A lysine on one of the target's helices sits against the light chain of the starting antibody, paired with an aspartate and touching a tyrosine. The target is the toxin component of a toxin-antitoxin system from Ruminococcus albus, and the heavy chain covers its neighboring strands and loops.

Target sequence: MDTLNFEWDEHKNEINKKKHGLSFETATEVFYDELAILFDDPDHSDDEERFLIIGTLKSSKICIVSHCYRDNDNVIRLISARMATKSEIRYYQEGV

Starting antibody Fv: VH: QVQLQESGPGLVAPSQSLSITCTVSGFSLSFYGVNWVRQPPGKGLEWLGMITLFGTTYYNSALKSRLSISKDNSKSQVFLKMNSLHTDDTARYYCARDEPFGFDYWGQGTTVTVSS VL: DIVLTQSPASLSASVGETVTITCRASGNIDNDLAWYQQKQGKSPQLLVYYASNLYDGVPSRFSGSGSGTQYSLKINSLQPDDFGSYYCQHYGDPYTFGGGTKLEIK

Predicted complex (target, then binder):
Amino acid sequence: MDTLNFEWDEHKNEINKKKHGLSFETATEVFYDELAILFDDPDHSDDEERFLIIGTLKSSKICIVSHCYRDNDNVIRLISARMATKSEIRYYQEGV
Amino acid sequence: QVQLQESGPGLVAPSQSLSITCTVSGFSLSFYGVNWVRQPPGKGLEWLGMITLFGTTYYNSALKSRLSISKDNSKSQVFLKMNSLHTDDTARYYCARDEPFGFDYWGQGTTVTVSS
Amino acid sequence: DIVLTQSPASLSASVGETVTITCRASGNIDNDLAWYQQKQGKSPQLLVYYASNLYDGVPSRFSGSGSGTQYSLKINSLQPDDFGSYYCQHYGDPYTFGGGTKLEIK
């Protein structure tokens, strides 16, 4: 499993690019960060379990990606992505 | 549409505790942190503290001993508690959404008066 | 902790004038500085982030500049809607606001 499979709603990707300056294409890079921190999103009310990952992009910037799994966990669906805040960067750096 | 709304007690006696609720809509508290800011009448903005999406809290060091911030993601609510109130704590209290670049959405604020 | 000193504390100006508000940090903050506008009776609104980037929807007559410990907000060709208070903020650890500048109509 050298390559992960990703999907997303392209309309949401366009909103995310305008709102956060970050494409879902670029955001997929955090899933290849071996030091990334994965969290459950236990308070989400949807039927589908959601997760958060905080990690580095190839640019060395840190971002957070909301995602879920599809197709028997073979596909990662991106829901939202943004750059990490200062406090979230601190959290990532202290946990690494 | 992103909205934050503060709800508080209005009038509180000195030495008592203040509790304010920030109710959010249009975004998830599991993906965004929230800041608390106050503004005494005719004065500037003072950052009080924040809670991250992870539930980690940070406080203004001058007020840390009197402050507690918590949240309930399922209710879309963030809570501010301040103990041992003084008349100097009279202010408009805001909650605001945390972003990498600043606070992009603010509530309208709620006025709290600390008086006998 | 970083302390931000805004100047002037208040300023009177006429529509059409250009004004500059300054914010000095007690130490280097590496452009981790935002500017907010607060109109009378309203909540603050983000204008500028990372010292010089305009927030979405902010008119281009606003501009932020500076580096290190010295930062400025410039408002060209003042409009009636620009009167109110302005705050700088160190968006770092910890978050800290400047004392504010009240911009009043002459």

HC and LC mark the antibody's heavy and light chains; residues without either label belong to the target. Each chain is numbered sequentially. All structures and effects here come from computer modelling and, however plausible, have not been checked by experiment.

## Trial 1: LC Asp93

What happens if LC Asp93, in CDR-L3, changes to Gln?

Result: The mutation is predicted to improve binding. Asp formed a salt bridge with Arg90. Gln instead hydrogen-bonds to and rests against both Ser87 and Arg90, while LC Tyr95 gains a hydrogen bond to Ser87. The longer, neutral side chain seems to fit this helix better, and it is kept.

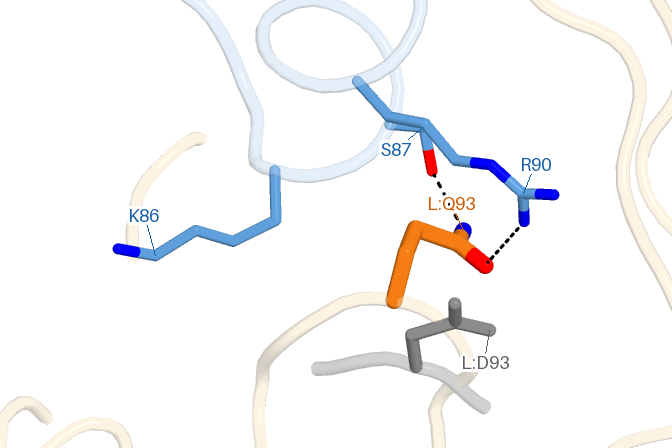
LC Asp93 to Gln near Lys86, Ser87 and Arg90, with the old side chain gray, the new one orange and target residues blue. Here and below, any dashes link polar atoms that lie close in one sampled model; only those that persist from model to model count as bonds in the text.

## Trial 2: HC Ser30 and Thr52

How does the design respond to HC Ser30 to His together with HC Thr52 to Ile?

Result: The pair comes out ahead in the prediction. In CDR-H1, His keeps the serine's hydrogen bond to Asp41 and adds one to Asp43. In CDR-H2, Thr only grazed Ser87, whereas the more hydrophobic Ile nestles against Ser87 and Tyr91. Either could explain the gain, and both carry forward.

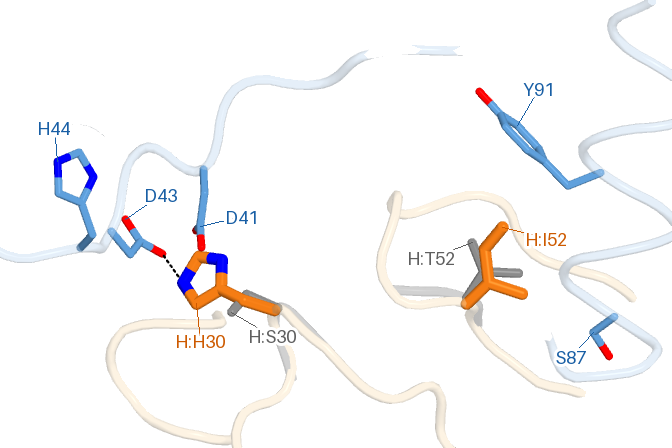
HC Ser30 to His and HC Thr52 to Ile, with Asp41, Asp43, Ser87 and Tyr91.

## Trial 3: HC Glu99 and LC Tyr95

What do HC Glu99 to Val and LC Tyr95 to Asp do?

Result: This is a predicted loss. Val, like Glu before it, merely brushes Thr85. Asp gives up the tyrosine's contact with Lys86 and its hydrogen bonds to Ser87, though the blame cannot be assigned to either mutation. Both are dropped.

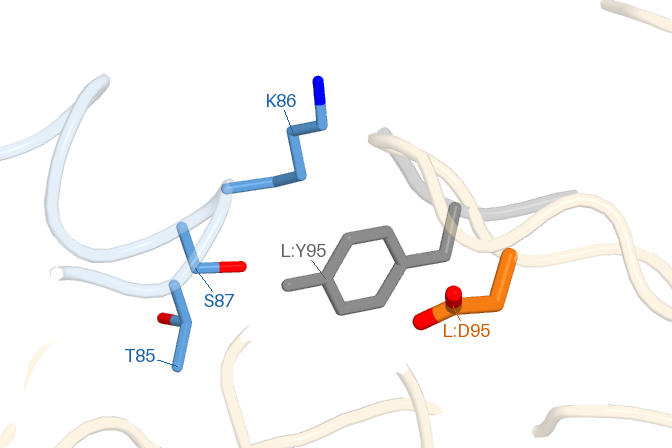
LC Tyr95 to Asp beside Thr85, Lys86 and Ser87.

## Trial 4: HC Asp98 and LC Gln93

What if HC Asp98 to Ser accompanies a return of LC Gln93 to Asp?

Result: The combination is predicted to impair binding severely. In CDR-H3, Ser loses the aspartate's hydrogen bond to Thr85. The restored LC Asp93 hardly reaches Arg90, and the glutamine's hydrogen bonds are gone. Both chains loosen their hold on the target, and neither mutation stays.

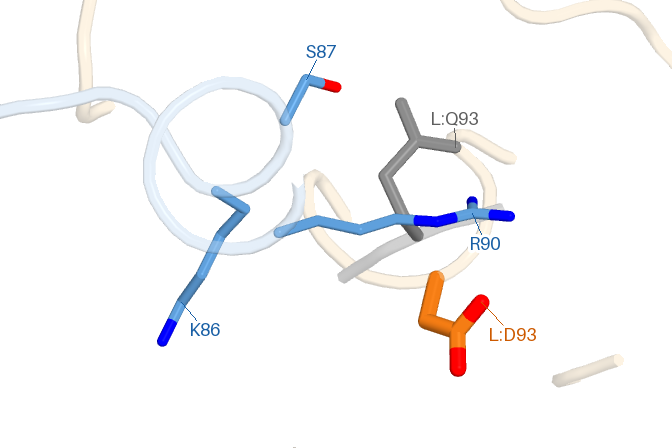
LC Gln93 to Asp near Ser87 and Arg90.

## Trial 5: HC Asp98 and Pro100

How does CDR-H3 fare with HC Asp98 to Tyr and HC Pro100 to Gln?

Result: The variant falls far behind in the prediction. Asp bonded to Thr85, and Pro lay along Met83, Ala84 and Thr85. The model cannot place the new antibody reliably, so its contacts are unknown. Added bulk or a less rigid loop might be responsible. Both mutations are discarded.

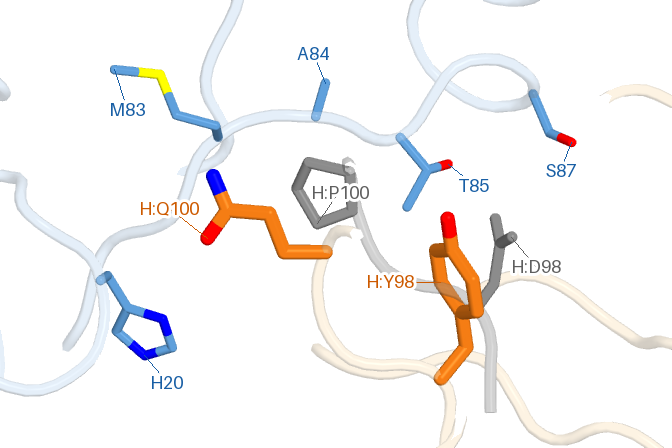
HC Asp98 to Tyr and HC Pro100 to Gln, with Met83, Ala84 and Thr85.

## Trial 6: LC Tyr95

What comes of LC Tyr95 to Pro by itself?

Result: Predicted binding is essentially unchanged. Pro loses the tyrosine's contacts with Lys86 and Ser87, and LC Gln93 loses its bond to Ser87. However, HC Asp98 now hydrogen-bonds to Ser87 and LC Gln93 leans on Lys86, which may compensate. Tyr stays, although it appears replaceable.

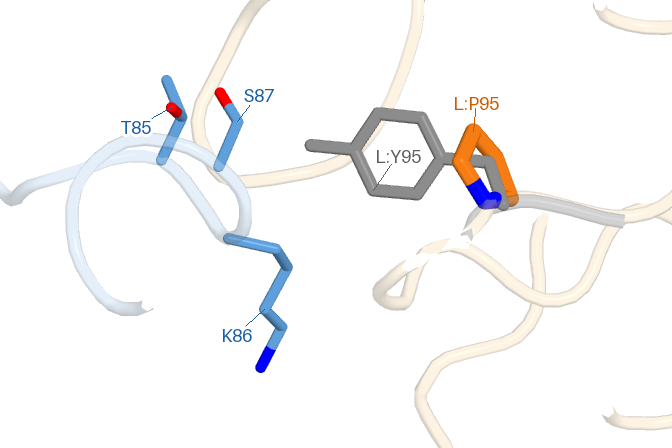
LC Tyr95 to Pro beside Lys86 and Ser87.

## Trial 7: HC Tyr32 and LC Tyr91

What follows from HC Tyr32 to Met and LC Tyr91 to Pro?

Result: Together they are predicted to diminish binding. Met still lies against Arg82, but Pro scarcely meets Lys86, where the tyrosine sat snugly. Aromatic rings make good partners for long, positively charged side chains, so either loss could matter. Both tyrosines remain.

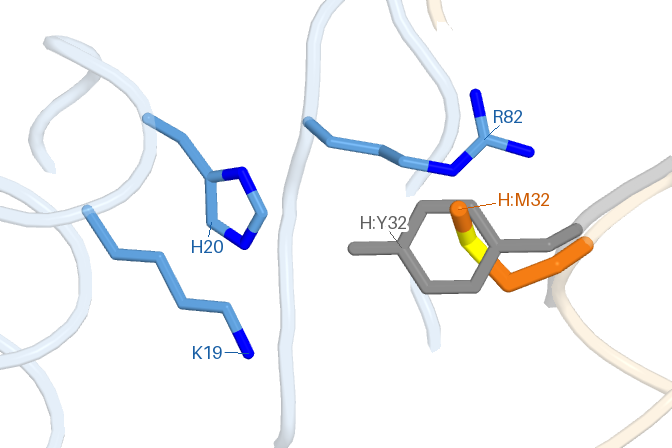
HC Tyr32 to Met, with Lys19, His20 and Arg82.

## Trial 8: HC Asp98

What does HC Asp98 to Ser do alone?

Result: It brings a large predicted loss. The shorter Ser only skims Thr85, without the hydrogen bond, and LC Gln93 also loses its bond to Arg90. Asp may therefore steady the interface beyond its own contact, and it is retained. This mutation alone could account for the drop in trial 4.

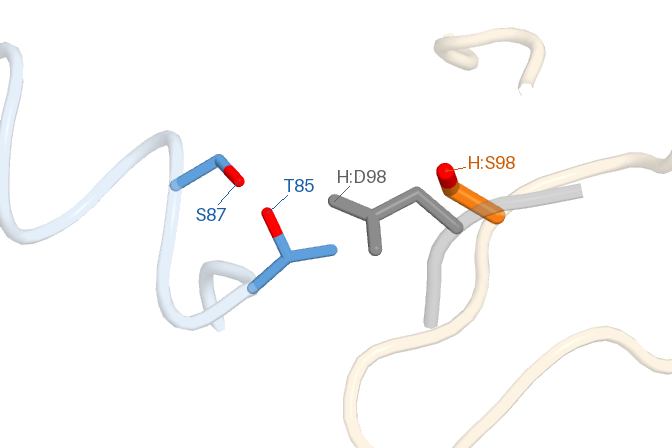
HC Asp98 to Ser near Thr85 and Ser87.

## Trial 9: LC Asp32 and Gly92

How do LC Asp32 to Leu and LC Gly92 to Ala affect the design?

Result: They are predicted to diminish binding sharply. In CDR-L1, Leu cannot replace the salt bridge to Lys86 and makes little contact with it. Ala is as marginal there as Gly was. The lost charge pair is the likelier cause, though it is not tested alone. Neither is kept.

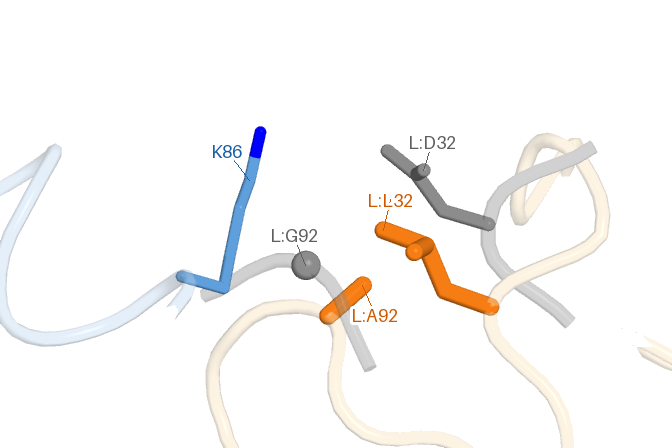
LC Asp32 to Leu and LC Gly92 to Ala around Lys86.

## Trial 10: HC Leu53 and LC Asp32

What about HC Leu53 to Tyr with LC Asp32 to Ile?

Result: This pair comes out far behind in the prediction. In CDR-H2, Tyr keeps the leucine's contacts with Ile64 and Glu88 and reaches Leu52, which HC Phe54 stops touching. Ile lies against Lys86 but offers no salt bridge. Hydrophobic contact seems a poor substitute for that charge, though the bulky Tyr may also hurt. Both are set aside.

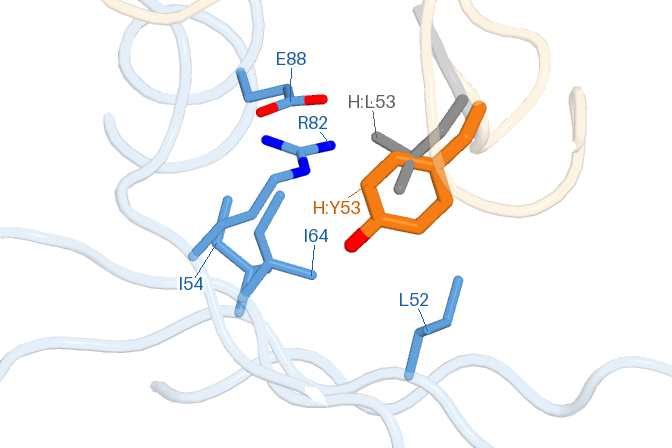
HC Leu53 to Tyr among Leu52, Ile64 and Glu88.

## Trial 11: HC Leu53 and Pro100

Where do HC Leu53 to Met and HC Pro100 to Ile leave the design?

Result: The prediction shows a loss. Met adds Leu52 to the existing contacts with Ile64 and Glu88. Ile still meets Met83 and Thr85 but misses Ala84. Proline's rigid ring may suit that stretch better, although the two effects cannot be separated. Neither carries forward.

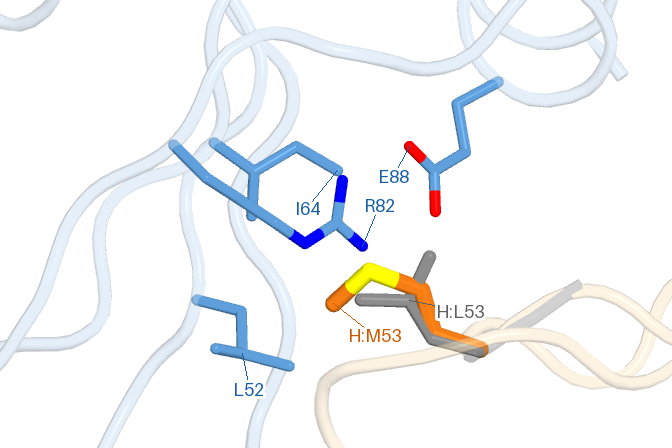
HC Leu53 to Met with Leu52, Ile64 and Glu88.

## Trial 12: HC Phe31 and Asp104

What is the effect of HC Phe31 to Leu plus HC Asp104 to Leu?

Result: The mutations are predicted to boost binding. HC Leu31 keeps the contact with Leu52 and the backbone hydrogen bond to Arg82, but gives up the ring's packing against Ile64, Ser66 and Ser80 through Arg82. HC position 104, in CDR-H3, makes no lasting target contact either way. The contacts do not explain this gain. Both mutations join the best design so far.

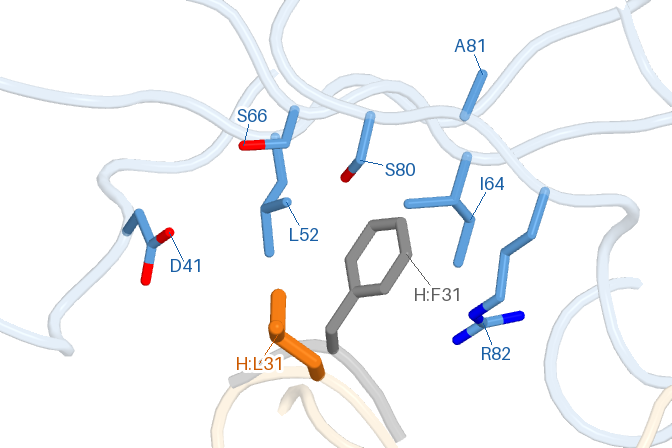
HC Phe31 to Leu near Leu52, Ile64, Ser66, Ser80 and Arg82.

## Trial 13: HC Ile52 and LC Tyr95

What happens with HC Ile52 to Thr and LC Tyr95 to Lys?

Result: A steep predicted loss follows. Ile touched Ser87 and Tyr91, and LC Tyr95 bonded to Ser87, but the variant's placement is too uncertain to show what replaces them. Lost packing, or a new positive charge near Lys86, could be at fault. Both are dropped.

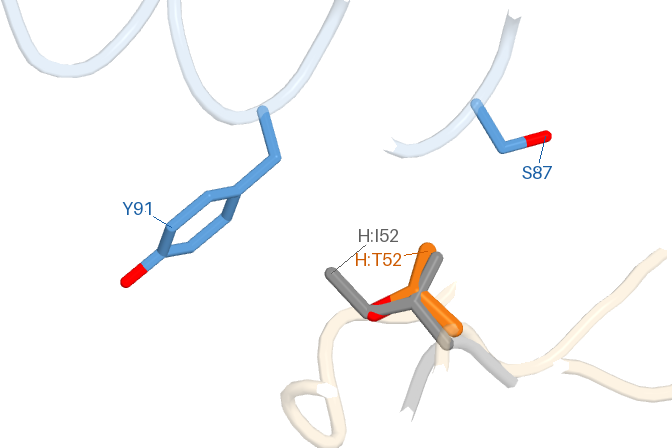
HC Ile52 to Thr near Ser87 and Tyr91, with the variant laid onto the earlier design's pose.

## Trial 14: HC His30 and LC Tyr95

How does HC His30 to Ser combine with LC Tyr95 to Pro?

Result: The prediction comes out about level. His now rests on Pro42 and Asp43, while Ser only grazes Asp41 and Leu52. Pro again gives up the bonds to Ser87. New hydrogen bonds, from HC Asn73 to Asp43 and HC Asp98 to Ser87, may fill in. The best design so far is unchanged.

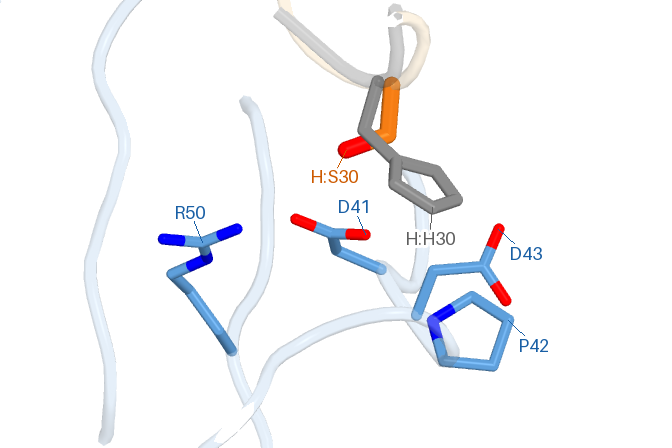
HC His30 to Ser beside Asp41, Pro42 and Asp43.

## Trial 15: LC Asp32

What does lengthening LC Asp32 to Glu do?

Result: The mutation is predicted to impair binding. Glu preserves both the packing and the salt bridge with Lys86, so the contacts give no clear reason. The longer side chain may be harder to hold in place. Asp stays.

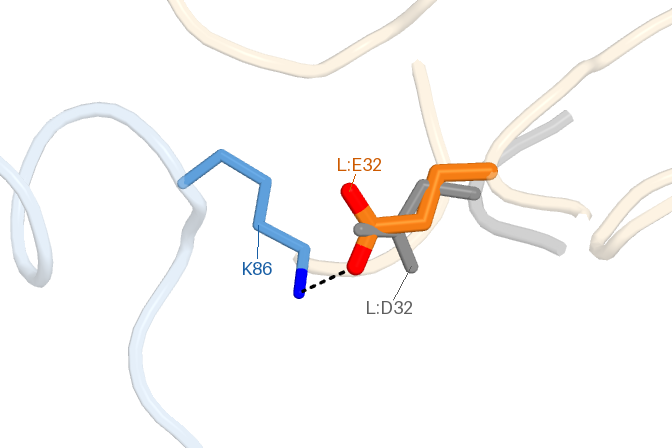
LC Asp32 to Glu next to Lys86.

## What the target wants

The best design overall comes from trial 12 and is predicted to bind far better than the start. It carries HC Ser30 to His, HC Phe31 to Leu, HC Thr52 to Ile, HC Asp104 to Leu and LC Asp93 to Gln.

Final design: VH: QVQLQESGPGLVAPSQSLSITCTVSGFSLHLYGVNWVRQPPGKGLEWLGMIILFGTTYYNSALKSRLSISKDNSKSQVFLKMNSLHTDDTARYYCARDEPFGFLYWGQGTTVTVSS VL: DIVLTQSPASLSASVGETVTITCRASGNIDNDLAWYQQKQGKSPQLLVYYASNLYDGVPSRFSGSGSGTQYSLKINSLQPDDFGSYYCQHYGQPYTFGGGTKLEIK

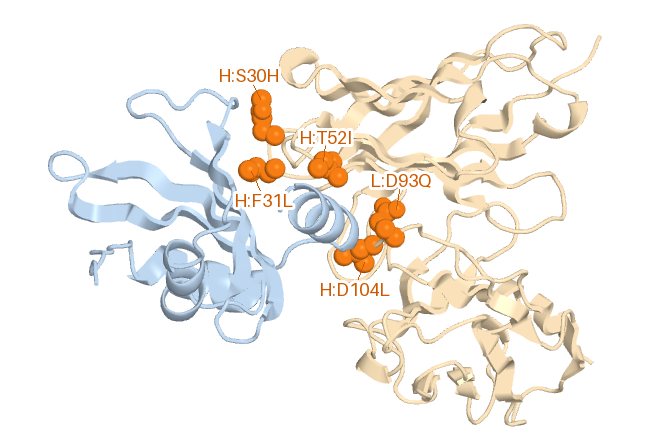
The final complex, with the target pale blue, the antibody pale orange and side chains that differ from the start as orange spheres.

The predictions most clearly favor Asp at LC 32 for Lys86, Asp at HC 98 for Thr85, and neutral, polar Gln at LC 93 for Ser87 and Arg90.

Around these, they favor hydrophobic packing, although that evidence comes from paired mutations. HC Ile52 meets Ser87 and Tyr91, HC Leu31 and HC Leu53 cover Leu52 and Ile64, and HC Pro100 lies along Met83 to Thr85. HC Tyr32 and LC Tyr91 lean on Arg82 and Lys86. HC Phe54, never varied, covers the hydrophobic patch of Phe39, Leu52, Ile54 and Tyr91.

HC 30 and LC 95 appear more forgiving, though both variants with a charge at LC 95 fall behind. The predictions argue against swapping either key aspartate, even for Glu at LC 32, and against assuming that a larger side chain or an extra contact means a better design.